A glutamate, lying beside two phenylalanines on the strands of a bacterial glyoxalase-like domain protein, marked the site addressed by this antibody Fv. All structures and binding effects described here were computed rather than measured.

Target sequence: MFDHVIKVAFVVEDVAQAVEFYTQTLDLEVEARYPSGAGQGEDFVFLKSKTIYVELLPRKAMGGAPVGFHHLAFKADNVDTRLAELKRRGATITAEAFDAGVGGIRLGDFEGPGGVLLRLFSKPGL

Starting Fv: VH: EVQLVESGGGLVQPGGSLRLSCAASGFTDKYGFMHWVRQAPGKGLEWLGEINPYAGDTDYADSVKGRFTISADTSKNTAYLQMNSLRAEDTAVYYCARSGFGYGGRPFQYWGQGTLVTVSS VL: DIQMTQSPSSLSASVGDRVTITCRASQDIIYFLAWYQQKPGKAPKLLIYSASSLQSGVPSRFSGSGSGTDFTLTISSLQPEDFATYYCQQYYDFPFTFGQGTKVEIK

Predicted structure:
């Protein structure tokens, strides 16, 4: 069983502009940045709200994924075990458990109704 | 099962042209980058270029820029390498590869079997 | 262009040996570094990404370390199926570039 919804993620065209909106207009705070390898300023950005995170995904790092809503993430203490259980329950696994390579983040993906991307997520300290 | 299958290799004269295909299957995500990499006999690996199939963006190594063109047909899940003005030094096994996106970055997670292109007179 | 230089070019080793291969980038590539294994007549296979993350299905005897410009691939106890050529590759900036390769041979 996963604990809760931890994060909503959006693909954005301009990371700096998006950060400005969420911090200046909505008063969220940048919690973390991780380089994506898509160039200077093209970072994955975690924005802290009271209950969940808003993550910004730079379009240039997203392999053609469209700007806008990308995925919903659920906290999991053990991504590998939880993905195996989801598979037994009949979920379509779209990415087996893997290390993100940054932040100690471990991920695994499955498909929700309508083809929505759902993600299991763990990160040290969360 | 994820697969990439190259085709279209063969013998061609210097100055000639050849089109390679890379058919992709078994991928559950729609998005990713496609790459072409070549390996001359007894030599190392050389990245030739990439395409983002849905956005159409491409990038090329200088060694092939202007002579080679990468394209994709998303309805067929196929990427292409059009090779023009071929030279003897273009003789190689040509691989297609697919990289992921997002946190994992662009390491080449999946590779095809390769197709041999021989350029000789 | 970012040059990737591997050391050594080749090595001879016995089953059970610990093997290390180094890779140096001509500029800071942070951790955008992959290691590939290639056997004769076969396509390369991804072993390590992001300098130290093990690709799914790759045996745990493979590990990667380093950041910035200096990187290492380690095979903790060499197995018969590990005799191959190993390549590092940067994916920090275009053009993406490979090291020249390190051939690991049976002693």

Heavy- and light-chain residues carry the prefixes H: and L:, target residues carry none, and numbering is sequential along each chain. Initially, H:Y103 in CDR-H3 hydrogen-bonded to that glutamate, E55, and rested against F44 and F46. CDR-H1 and CDR-H2 met the M62–P66 loop, while the light chain reached P35–G37, D99 and V102. Each variant was compared with its parent, the best design up to that point.

H:D29R, H:F33W and H:N52D together raised predicted affinity. In CDR-H1, the arginine formed a salt bridge with D109, albeit near the like-charged R119, and the broader tryptophan ring covered A61–G63 where phenylalanine had reached only G63. H:D52 in CDR-H2 added a hydrogen bond to the G64 backbone. Any of these may have helped, and all were carried forward.

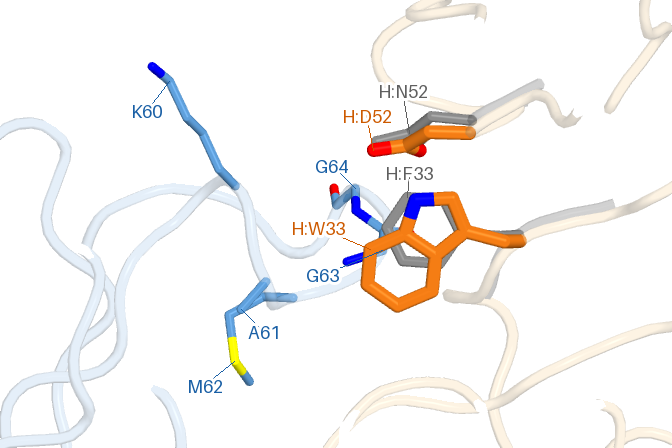
H:F33W and H:N52D beside K60–G64, with old side chains gray, new ones orange and target residues blue. In every panel, a dashed line is a polar contact in that particular model; the text follows the consensus of the predictions, so the two can differ.

With H:Y31M, H:G105H and H:R106K, predicted affinity was far lower. No reliable pose emerged. The parent's H:Y31 ring had lain against G64–P66, a surface that flexible methionine may fit poorly; the two CDR-H3 positions had only grazed the target.

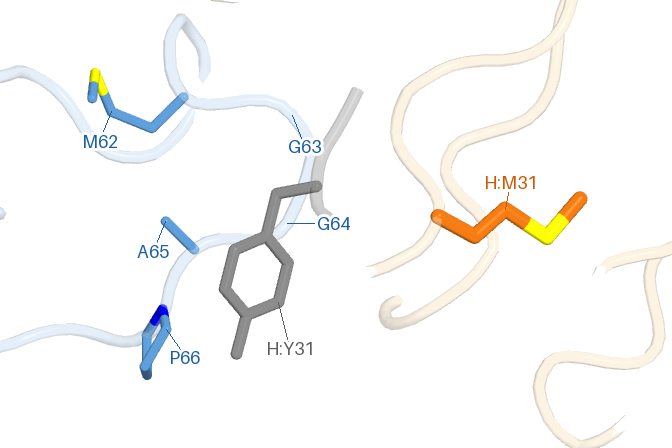
H:Y31M near M62–P66, overlaid on the parent's pose.

The variant bearing H:Y54L and H:G105D was far inferior by the score. Leucine in CDR-H2 kept little of the tyrosine's contact with G64, and the aspartate merely brushed F98. H:T28 also lost its hydrogen bond to the T94 backbone, suggesting a wider shift.

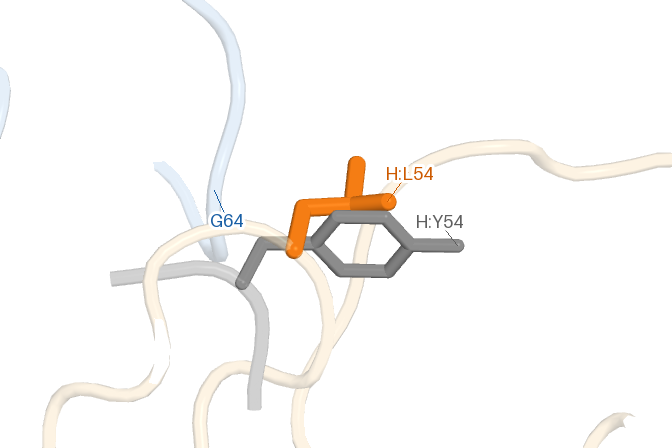
H:Y54L beside G64.

Combining H:R29M, H:G32Y and L:S53N gave much lower predicted affinity. The complex could not be modelled confidently. Methionine could not preserve the D109 salt bridge, and tyrosine may have crowded the spot where H:G32 bonded backbone to backbone with G63. L:S53 had been peripheral.

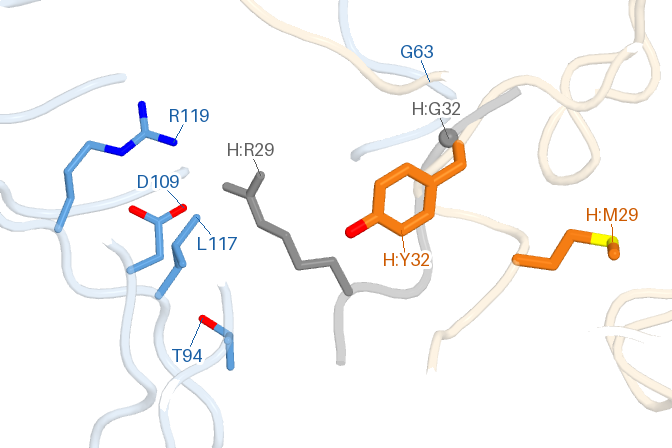
H:R29M and H:G32Y with G63, T94, D109 and R119, overlaid on the parent's pose.

H:Y54N, H:G105A and L:Y49M likewise left predicted affinity far lower. The pose was uncertain, but two contacting rings had been removed: H:Y54 from G64, and the framework residue L:Y49 from D99, whose backbone it had hydrogen-bonded.

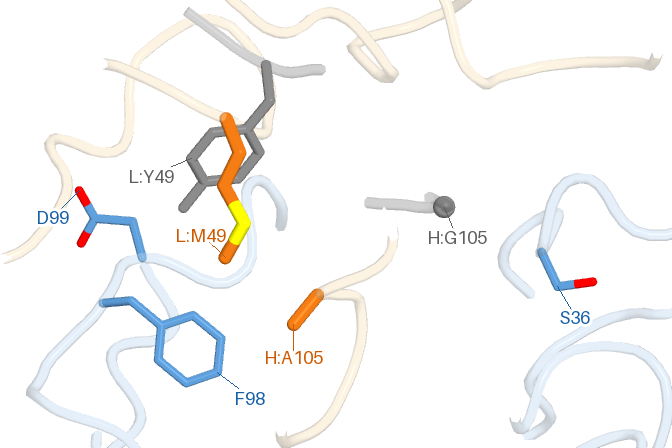
L:Y49M and H:G105A with S36, F98 and D99.

A variant with H:D52G, H:Y54R and H:F101I proved greatly inferior by the score. It had no dependable pose. Glycine lacked the side chain that had bonded to G64, and the rings against G64 and against M62 and H70 were both replaced, plausibly loosening the hold on this loop.

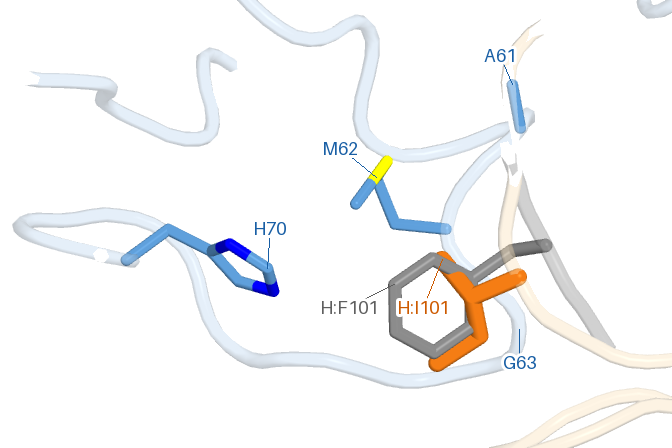
H:F101I near A61–G63 and H70, overlaid on the parent's pose.

Predicted affinity was lower after L:Y49W and L:L54A. Tryptophan lay against A100 but gave up the tyrosine's packing and hydrogen bond at D99, a loss that a new bond from L:S50 to the G101 backbone apparently did not offset. Neither residue at L:54 made steady contact.

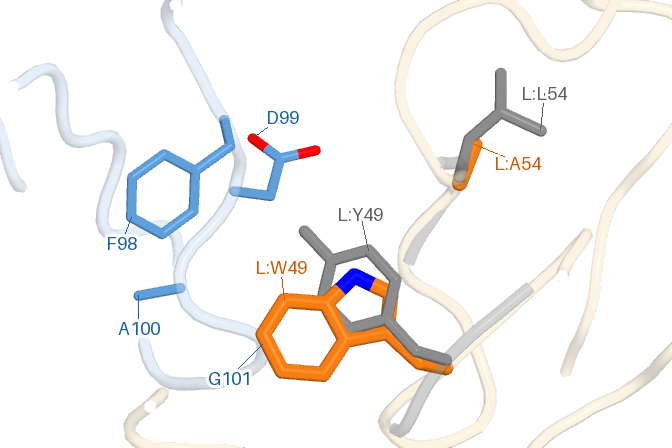
L:Y49W and L:L54A with F98–G101.

H:R29E with H:W33Y was superior by the score and became the parent. Tyrosine traded some packing for hydrogen bonds to the K60 and G63 backbones, and H:G102 regained a backbone bond to A61 present in the starting design. Glutamate made no steady contact, so the D109 salt bridge seemed dispensable; removing a positive charge near R119 may have compensated.

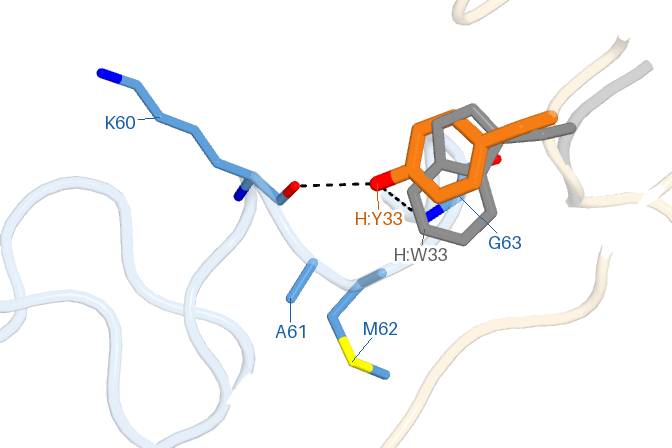
H:W33Y beside K60–G63.

The pair L:Y31Q and L:Y49M lowered predicted affinity. In CDR-L1, glutamine exchanged nonpolar contact with V102 for a hydrogen bond to the G101 backbone. Methionine, having no ring or hydroxyl, lost hold of D99.

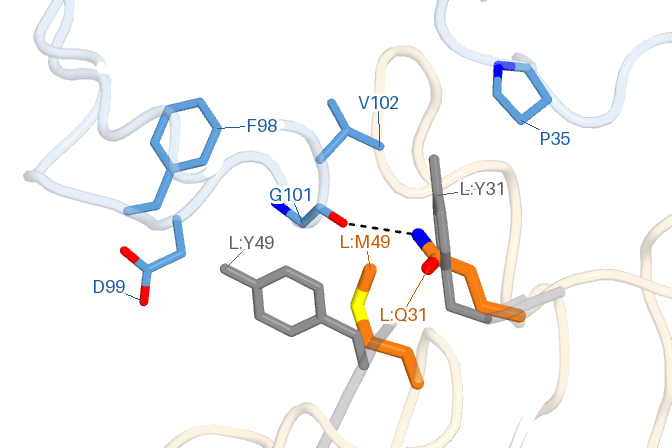
L:Y31Q and L:Y49M with P35, D99, G101 and V102.

Predicted affinity was higher with H:Y33W, H:G102S and L:Y91D, and all three were retained. Tryptophan again covered A61–G63, while H:S102 hydrogen-bonded to the A100 backbone in place of glycine's bond to A61. L:D91 in CDR-L3 only grazed A38, but neighboring L:Y92 gained a backbone bond to it. Since both directions of the H:33 exchange accompanied gains, neither ring was shown to be preferable.

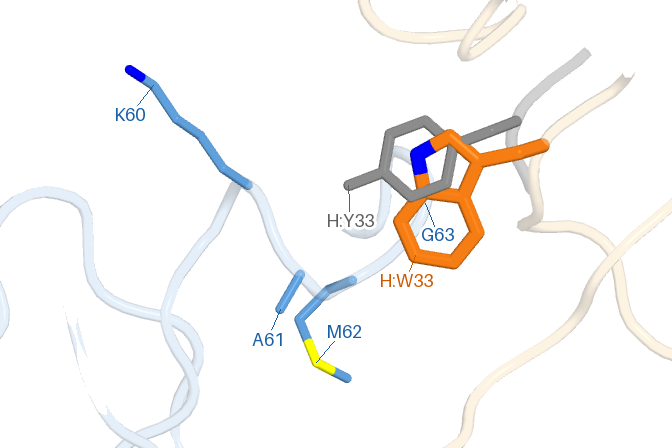
H:Y33W beside K60–G63.

H:D52S plus H:Y103F was inferior by the score. Phenylalanine still lay against F44 and F46 but, lacking a hydroxyl, could not hydrogen-bond to E55, which may have left that carboxylate poorly satisfied; a backbone bond to A100 also disappeared. Serine bonded to the G63 and G64 backbones, although H:Y54 and H:F101 lost packing.

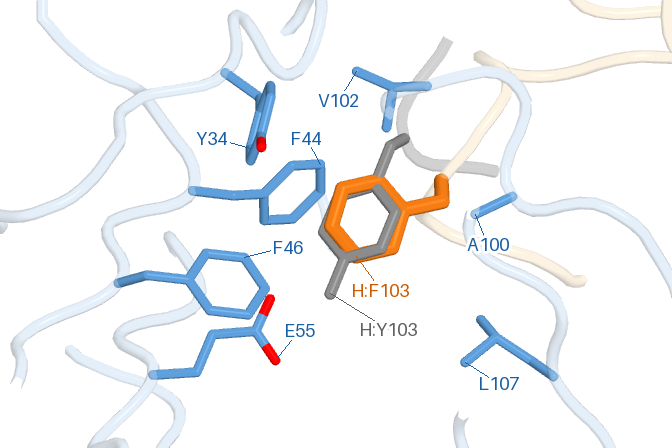
H:Y103F among F44, F46, E55, A100, V102 and L107.

For H:Y103W with L:D93H, predicted affinity was much lower. The larger ring reached Y34 and I105 but also forfeited the E55 and A100 hydrogen bonds. Histidine made no steady contact where aspartate had brushed Q40, and L:Y92, L:F94 and L:F96 all lost their contacts with A38.

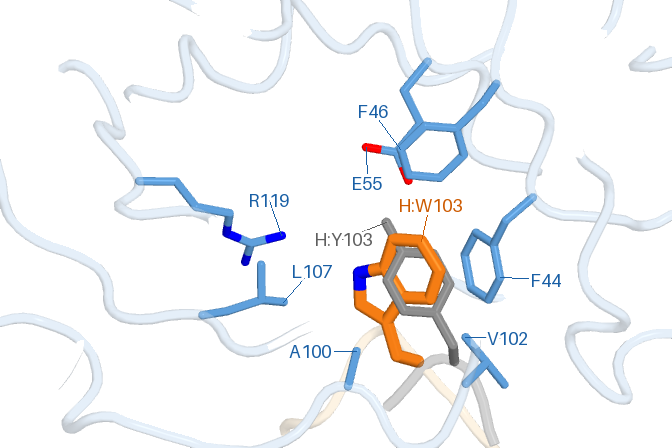
H:Y103W among F44, F46, E55, A100, V102 and R119.

Introducing H:Y31F, H:D52H and H:G104Y yielded a variant far inferior by the score. No credible pose was obtained. A ring replacing H:G104, close to A100 and V102, may have crowded H:Y103, while histidine may have disrupted the G64 bond. H:31 lost only a hydroxyl.

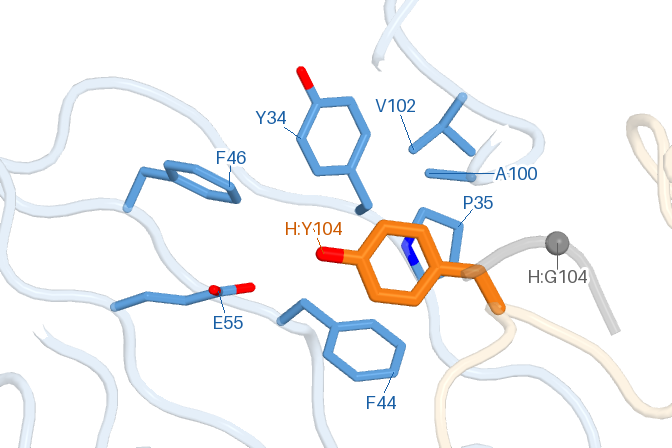
H:G104Y near F44, F46, E55, A100 and V102, overlaid on the parent's pose.

H:G100V and H:G105Q gave higher predicted affinity and were carried forward. Neither glycine had made steady contact. The glutamine amide now hydrogen-bonded to the A100 backbone, and H:S102 engaged F98 and R119, although H:F101 lost packing and H:R106 its bond to K60. Valine remained clear of the target but may have stiffened CDR-H3. Histidine, aspartate and alanine at H:105 had each come with other changes, so their effects could not be ranked against glutamine's.

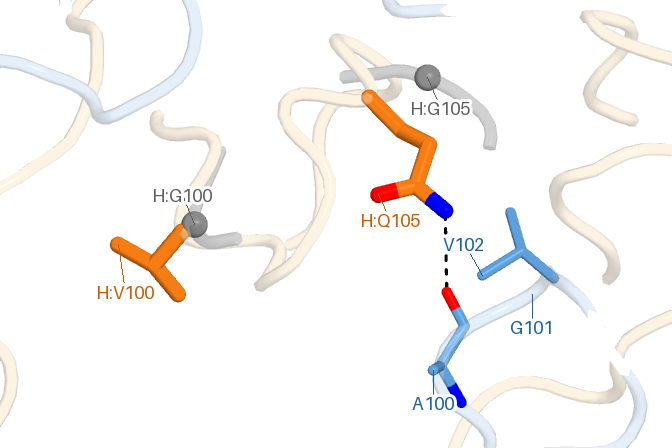
H:G105Q and H:G100V with A100–V102.

With H:G32D and L:S53D, predicted affinity fell far below the parent's. The pose was unresolved. A side chain at H:32 may again have hindered the close approach to G63, and L:D53 would have placed a negative charge near D99.

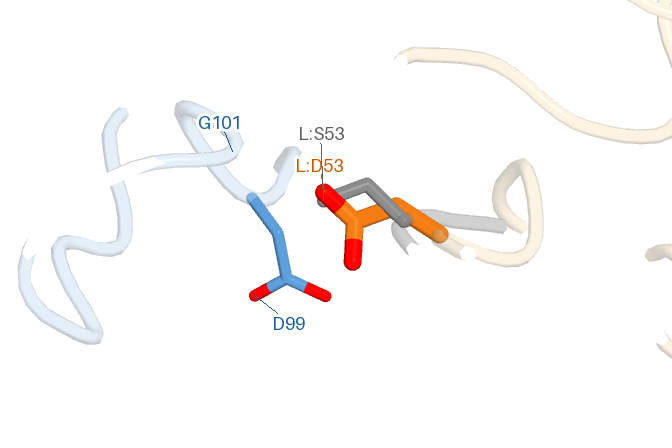
L:S53D near D99 and G101.

The best design overall was thus the H:G100V, H:G105Q variant, which also carried H:D29E, H:F33W, H:N52D, H:G102S and L:Y91D. Its interface was modelled confidently, and its predicted affinity was far higher than the starting design's.

Final Fv: VH: EVQLVESGGGLVQPGGSLRLSCAASGFTEKYGWMHWVRQAPGKGLEWLGEIDPYAGDTDYADSVKGRFTISADTSKNTAYLQMNSLRAEDTAVYYCARSVFSYGQRPFQYWGQGTLVTVSS VL: DIQMTQSPSSLSASVGDRVTITCRASQDIIYFLAWYQQKPGKAPKLLIYSASSLQSGVPSRFSGSGSGTDFTLTISSLQPEDFATYYCQQDYDFPFTFGQGTKVEIK

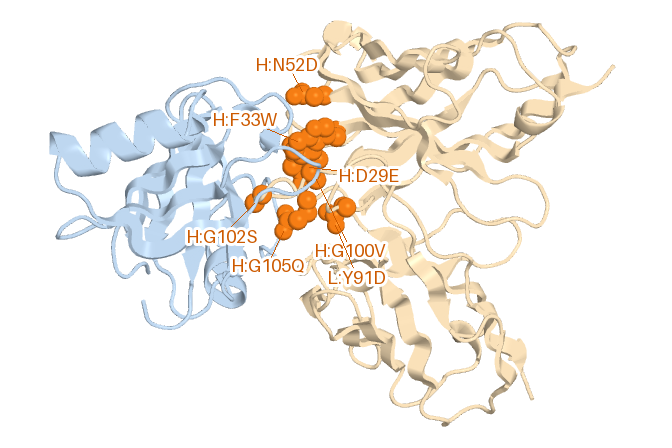
The final complex, with the target pale blue, the binder pale orange and side chains differing from the start as orange spheres.

No variant isolated a single change, so these preferences remain inferences. The predictions favored tyrosine at H:103, pairing a ring for F44 and F46 with a hydroxyl for E55, and at L:49, against D99. Along A61–P66, they favored tyrosines at H:31 and H:54, tryptophan or tyrosine at H:33, aspartate at H:52 and glycine at H:32. Neutral polar side chains suited H:102 and H:105, facing R119 and the A100 backbone, while L:Y31, L:F32 and CDR-L3 held P35–G39. The changes to avoid, on this evidence, were adding bulk at H:32 or H:104, removing the contacting tyrosine rings, and sacrificing the hydrogen bonds to E55 and D99.